Scientist: The target is the Na+-translocating membrane potential-generating system MpsC domain-containing protein from Cyanobacteriota.

Target sequence: MTTTNPTRGQLERTLSQRIQSFYRNQLGHQPTKVTCQLFEQKLVIIIEDSLTPAEQLLAQEGQEELAEQIHSTLDEVTKPQIKELLEEVMKVEVIDLLSDATLETSRTGIIAVLAANPQVRNPETIPGVRSRRPSARSNDVA

Starting minibinder: SAAAPARLREWLARKIVKLLKSLKRELKKFYKRAGIDDQATIQEVDDGIARLEEILKNGTMTQVFEQFFKVLDIIVLGFVAAR

Predicted complex (target, then binder):
Amino acid sequence: MTTTNPTRGQLERTLSQRIQSFYRNQLGHQPTKVTCQLFEQKLVIIIEDSLTPAEQLLAQEGQEELAEQIHSTLDEVTKPQIKELLEEVMKVEVIDLLSDATLETSRTGIIAVLAANPQVRNPETIPGVRSRRPSARSNDVA
Amino acid sequence: SAAAPARLREWLARKIVKLLKSLKRELKKFYKRAGIDDQATIQEVDDGIARLEEILKNGTMTQVFEQFFKVLDIIVLGFVAAR
Repeated sequence: MTTTNPTRGQLERTLSQRIQSFYRNQLGHQPTKVTCQLFEQKLVIIIEDSLTPAEQLLAQEGQEELAEQIHSTLDEVTKPQIKELLEEVMKVEVIDLLSDATLETSRTGIIAVLAANPQVRNPETIPGVRSRRPSARSNDVA
Repeated sequence: SAAAPARLREWLARKIVKLLKSLKRELKKFYKRAGIDDQATIQEVDDGIARLEEILKNGTMTQVFEQFFKVLDIIVLGFVAAR
């Protein structure tokens, strides 16, 4: 019997790696850390040092409104690609994708809402997902 | 489908070209306040935007983002070098 389904942790690590590659390849800037966590049928993703050098420099030079405009535009134009990436890895449809950033700390937060639970070997380890156990009745049989 | 890439290109064109033109306007305002006369940088931005508009017609997404960041870097350096 093969164990082809990943664990929750393996899935989250794969997502983190794919997101880092996306930033490096598409935006020319690799974040220092990407944290992905499943919670119920949601993904919470935190991207550290998510701002491109241009955004960081403008913010440092007191041009925060321009830096915010650049960030907002990049966020909008990359969302379809991030959605596709999440669906490829998770093997589940993403029905909602929310994002925002704090320019002062160079962080981006993403919440993705999934249409179903992802297929993992250890689904009971996903925070907030209720695991059904056999009732007390199984004591007699087992 | 081919229709989906065309819609994405049109949407991208509106978003990123609009952004770059807005940033160019802010750079020109900054130059005026600082008493800086750097028409070469403004021309380079204009040329870069025209090139981006060309790439948006038939280029890959990679080419679009590469040219976008090239123009963005020119604008940002314009702000920084003037200080």

All structures and binding effects here are computed predictions, not experimental measurements.

The first trial is F to I at position 79, in binder helix 3, where the phenylalanine rests against target L58 and L66. Would that be expected to raise or lower binding?

Colleague: Raise it, most likely, and by a lot. I79 only grazes those leucines, while binder F30 gains contact with target Q63. Perhaps the ring is too bulky here and a smaller side chain lets the helices settle better. This variant becomes the template, the design that further substitutions build on.

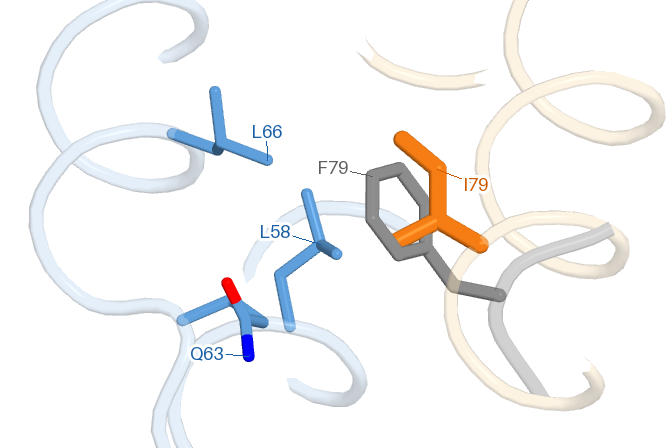
F to I at position 79, with the old side chain gray, the new one orange, and target L58, Q63 and L66 blue. Each close-up shows one of several predicted models, with close polar atoms joined by dashes; some don't hold up in repeat predictions, and the text doesn't count them.

Scientist: Next is R to Q at position 83, in the binder's terminal loop, where arginine forms a salt bridge with target E61. Should this be considered a gain-of-binding variant?

Colleague: Yes, it is predicted to gain binding. Q83 hydrogen bonds to the backbone and side chain of target E61, and to target Q63. This edge of the site may suit a neutral residue better than a long, charged one, despite the lost salt bridge. Q83 joins the template.

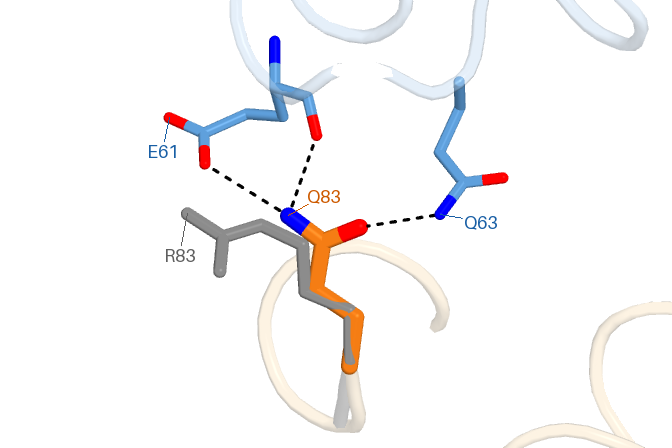
R to Q at position 83, beside target E61 and Q63.

Scientist: In binder helix 3, D73 just brushes target A54. Does D to I at position 73 do anything to binding at all?

Colleague: Not really, it's neutral in the predictions. Isoleucine makes fuller contact with A54, but covering more of that small side chain apparently adds little. The template keeps D73.

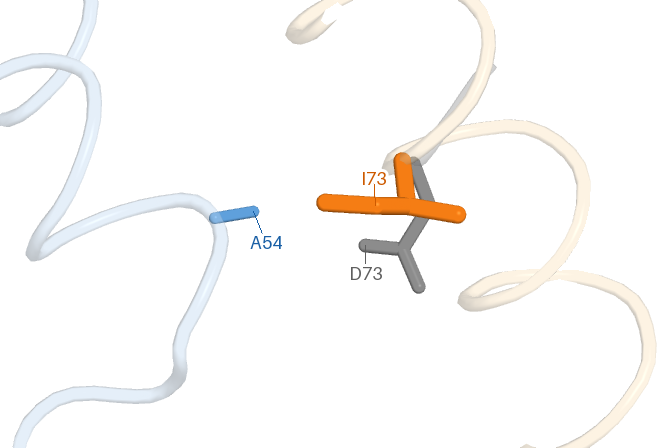
D to I at position 73, beside target A54.

Scientist: In binder helix 1, L12 sits against target V77. Would L to T at position 12 be expected to raise or lower binding?

Colleague: Raise it, most likely. T12 still meets V77, and binder M61 gains contact with target Q81, although binder I16 loses V77. The shorter side chain may let this end of the binder sit more comfortably on the target helix. T12 is carried forward.

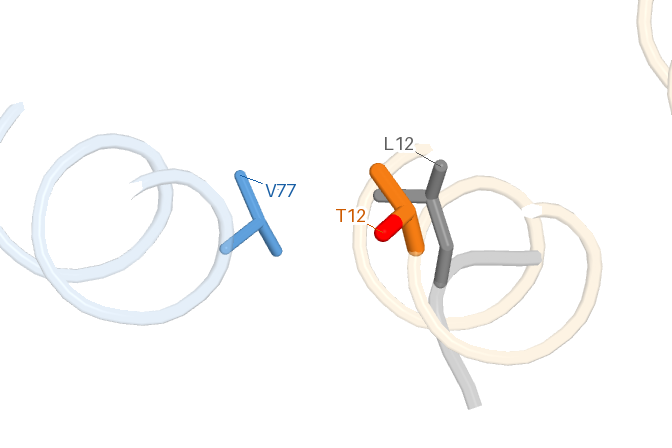
L to T at position 12, beside target V77.

Scientist: Binder Q83 hydrogen bonds to target E61 and Q63. Should Q to N at position 83 count as a gain of binding?

Colleague: No, predicted binding is about the same. The shorter amide still reaches Q63 and the backbone of E61, so the lost bond to the E61 side chain seems dispensable. Q83 stays.

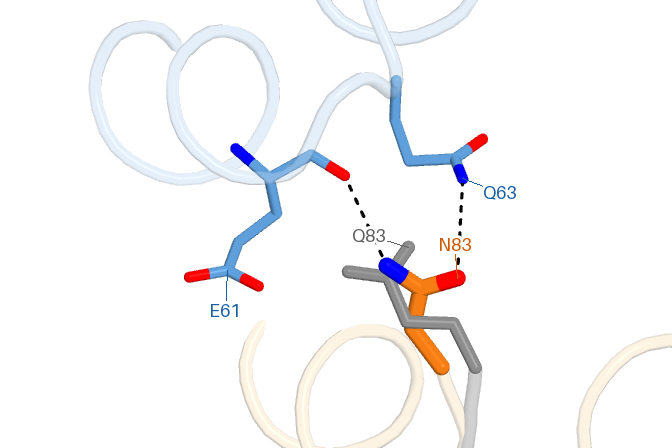
Q to N at position 83, with target E61 and Q63.

Scientist: V80, in binder helix 3, touches target L57 and E61. Does V to L at position 80 affect binding at all?

Colleague: Not appreciably, as modelled. Leucine also reaches target L58, but binder V76 loses target A54 and L57, and binder Q83 loses its bond to the E61 side chain. The gain and losses may cancel, and the template keeps V80.

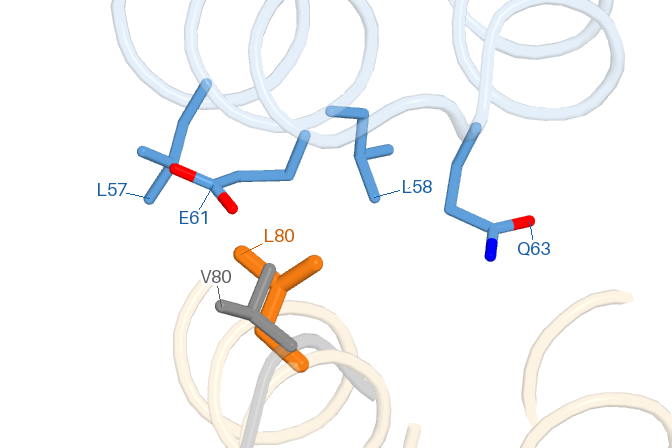
V to L at position 80, among target L57, L58, E61 and Q63.

Scientist: Binder T12 lies against target V77. Relative to the template, would T to Y at position 12 raise or lower binding?

Colleague: Lower it, the predictions say. Tyrosine keeps that contact and hydrogen bonds to target Q81 and the V77 backbone. Binder I16 regains V77, while binder M61 loses Q81, reversing the shift seen with threonine. Taken with leucine, this suggests that a small side chain matters more here than added hydrogen bonds. T12 stays.

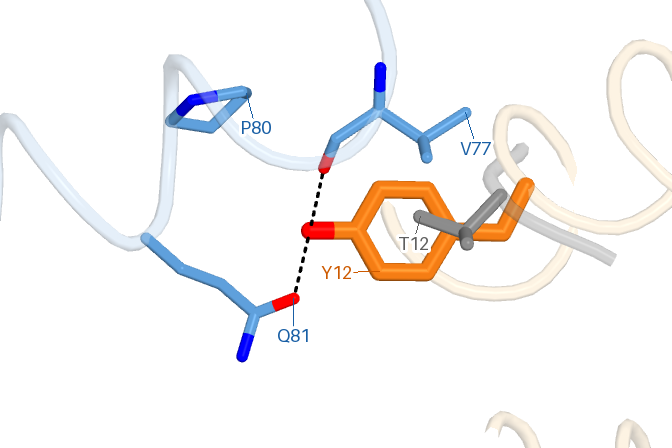
T to Y at position 12, with target V77, P80 and Q81.

Scientist: L8, in binder helix 1, leans on target P80. Is L to M at position 8 a gain-of-binding substitution?

Colleague: No, its computed effect is neutral. Methionine meets P80 too, plausibly because it is similarly sized and also hydrophobic. The template keeps L8.

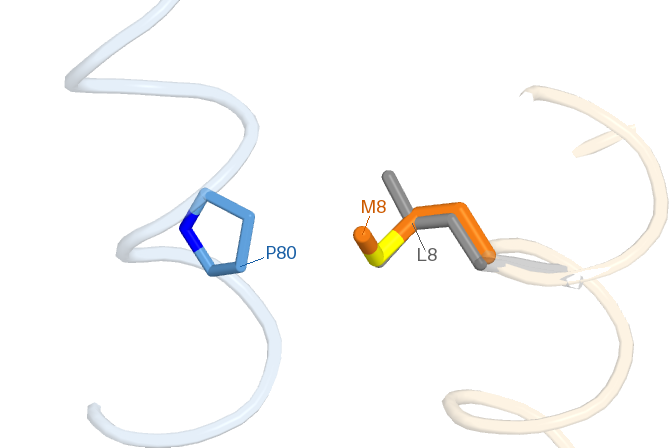
L to M at position 8, beside target P80.

Scientist: F68, in binder helix 3, contacts target L74. Does F to R at position 68 do anything to binding?

Colleague: Yes, it is predicted to weaken it. Arginine gives up L74 and hydrogen bonds to the backbone of target Q26 and L27. Binder F69 also loses its hold on target L27, T52 and L74. A charge probably disrupts this hydrophobic cluster at a cost the new bonds cannot repay. F68 stays.

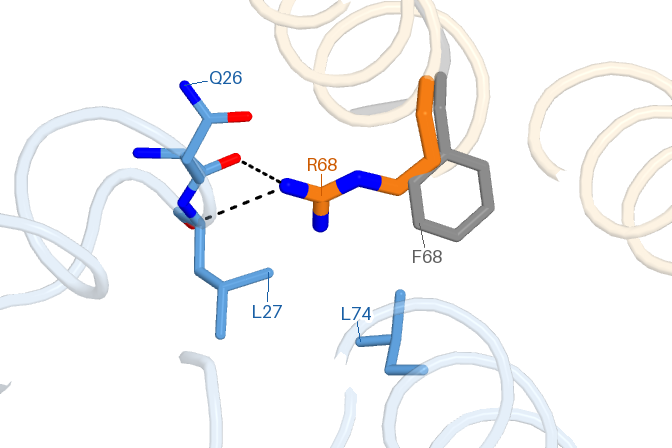
F to R at position 68, with target Q26, L27 and L74.

Scientist: Q to Y at position 83 replaces the binder amide that bonds to target E61 and Q63. Would you expect binding to rise or fall?

Colleague: Neither; it would likely be unchanged. Tyrosine lies against Q63 without those hydrogen bonds. Since glutamine, asparagine and tyrosine fare alike, the earlier gain may owe more to removing arginine than to any particular bond. The template keeps Q83.

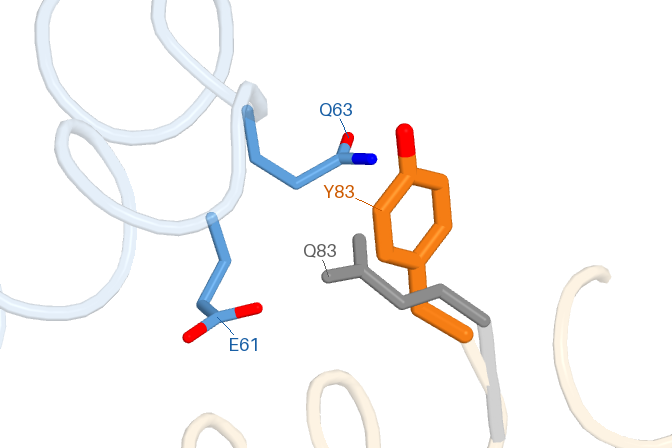
Q to Y at position 83, with target E61 and Q63.

Scientist: S22, in binder helix 1, hardly reaches target Q69. Should S to T at position 22 be considered a gain of binding?

Colleague: No, modelled binding holds level. Threonine is just as marginal against Q69, so its extra methyl group seems to find little to cover. S22 stays.

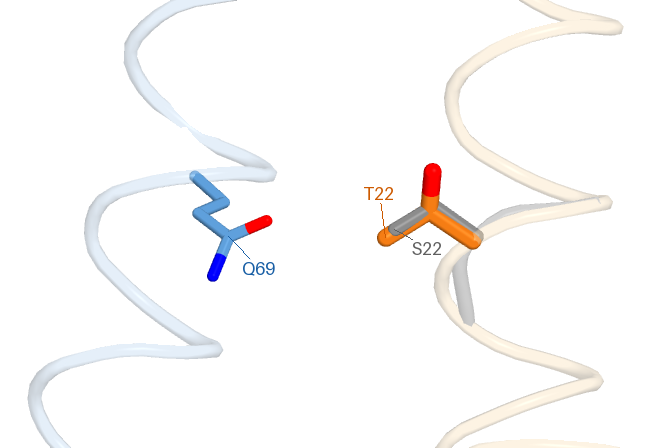
S to T at position 22, near target Q69.

Scientist: Binder D73 has only glancing contact with target A54. Does D to Y at position 73 make any difference?

Colleague: Not really, it's predicted to be neutral. The ring settles against A54, as isoleucine does, again suggesting that extra contact here is worth little. The template is unchanged.

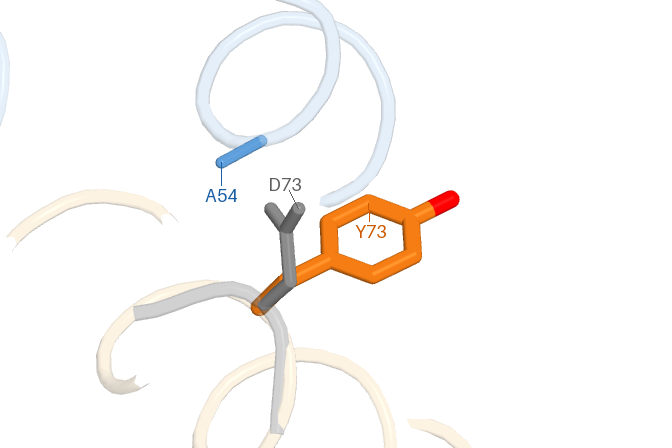
D to Y at position 73, beside target A54.

Scientist: F30, in binder helix 1, rests on target Q63. Would F to L at position 30 be expected to raise or lower binding?

Colleague: Neither, most likely. L30 has no lasting contact with the target, and binder M61 loses target Q81. However, binder I79 picks up Q63 and binder L23 meets target L66, which may compensate. F30 stays.

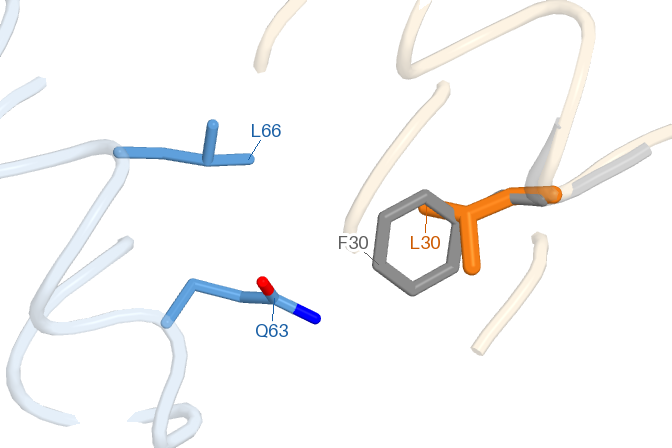
F to L at position 30, near target Q63 and L66.

Scientist: L19, in binder helix 1, nestles among target Q69, I70 and T73. Is L to Y at position 19 a gain-of-binding substitution?

Colleague: No, it loses binding in the predictions. Tyrosine keeps those partners and hydrogen bonds to the I70 backbone, and binder F30 gains target L66. But along the same binder helix, T12, L23 and E26 lose target V77, I70 and L66, respectively. The larger ring may wedge the helices apart. The template keeps L19.

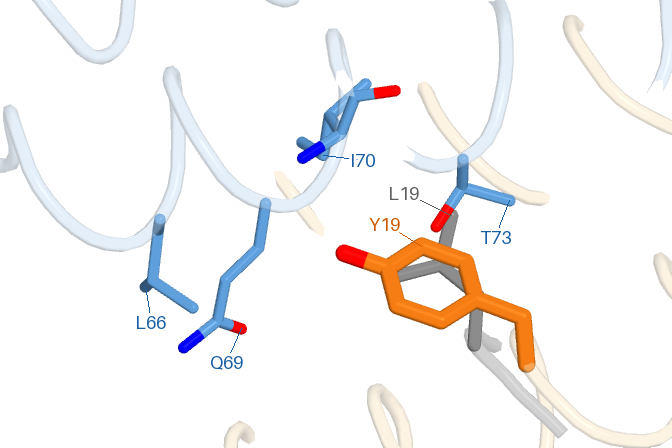
L to Y at position 19, among target L66, Q69, I70 and T73.

Scientist: Returning to binder L8 and its contact with target P80, does L to Q at position 8 change binding at all?

Colleague: Not noticeably, by prediction. Glutamine touches P80 as leucine and methionine do, so this contact doesn't seem to require a strongly hydrophobic residue. L8 stays.

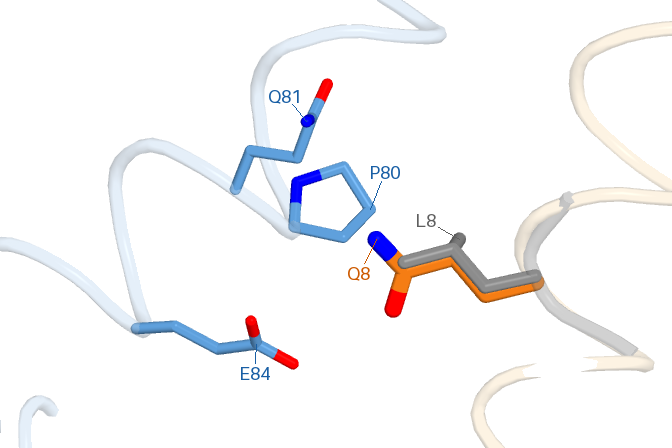
L to Q at position 8, with target P80, Q81 and E84.

Scientist: L23, in binder helix 1, touches target I70. Would L to V at position 23 raise or lower binding?

Colleague: Neither; binding is expected to stay about the same. Valine keeps I70 and adds target L66, so a smaller aliphatic side chain appears adequate, though no better. The template keeps L23.

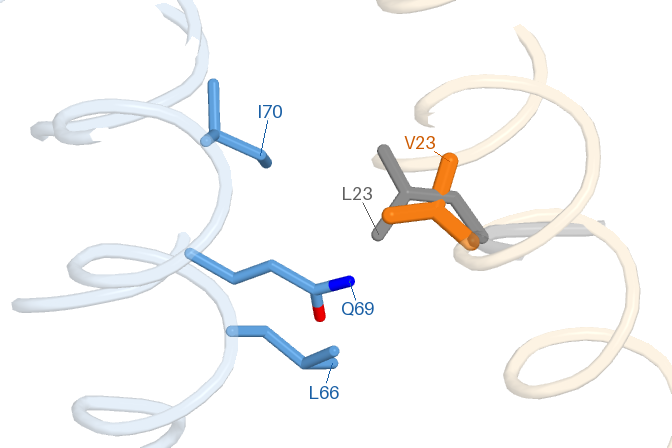
L to V at position 23, with target L66, Q69 and I70.

Scientist: Binder F68 sits against target L74. Should F to Y at position 68 be considered a gain of binding?

Colleague: No, the predicted effect is neutral. Tyrosine only skims target I70 and L74. Binder F65 takes up contact with L74 as binder F69 loses it, and binder V76 loses target A54. The cluster seems able to rearrange around another aromatic ring more easily than around arginine. F68 stays.

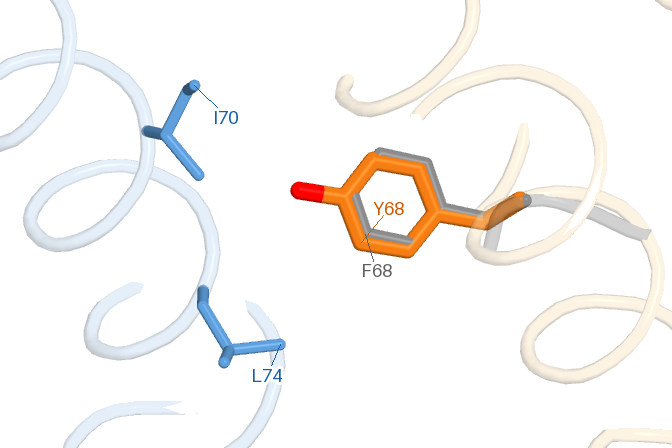
F to Y at position 68, with target I70 and L74.

Scientist: Which design ranks best overall?

Colleague: The one combining F to I at position 79, R to Q at position 83 and L to T at position 12. It is predicted to bind far better than the starting design, with a confidently modelled interface.

Its sequence: SAAAPARLREWTARKIVKLLKSLKRELKKFYKRAGIDDQATIQEVDDGIARLEEILKNGTMTQVFEQFFKVLDIIVLGIVAAQ

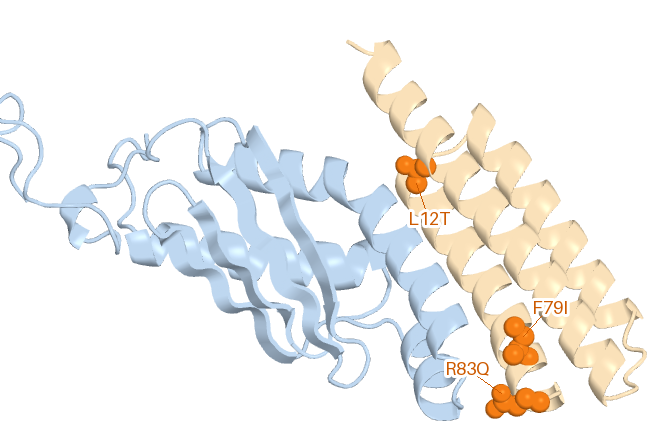
The whole final complex, with the target pale blue, the binder pale orange, and side chains that differ from the start as orange spheres.

Scientist: So what does this target want from a binder?

Colleague: The predictions favor a largely hydrophobic face spread over two helices. On binder helix 1, W11 and T12 cover target V77, L19 and L23 meet target I70, and K15 forms a salt bridge with target E76. On binder helix 3, aromatic F65, F68 and F69 cover the patch around target L27 and L74, while aliphatic L72, V76 and V80 cover the one around target A54 and L57. Several of these are never varied, so their roles rest on modelled contacts alone.

The trials favor a small residue such as threonine at binder position 12, leucine over tyrosine at 19, an aromatic ring at 68, isoleucine over phenylalanine at 79, and an uncharged residue at 83. Positions 8, 22, 23, 30, 73 and 80 tolerate the substitutions tried without benefit. The predictions argue against bulky rings at 12, 19 and 79, and against arginine at 68 or 83. They also caution against adding a hydrogen bond at the expense of the packing around it.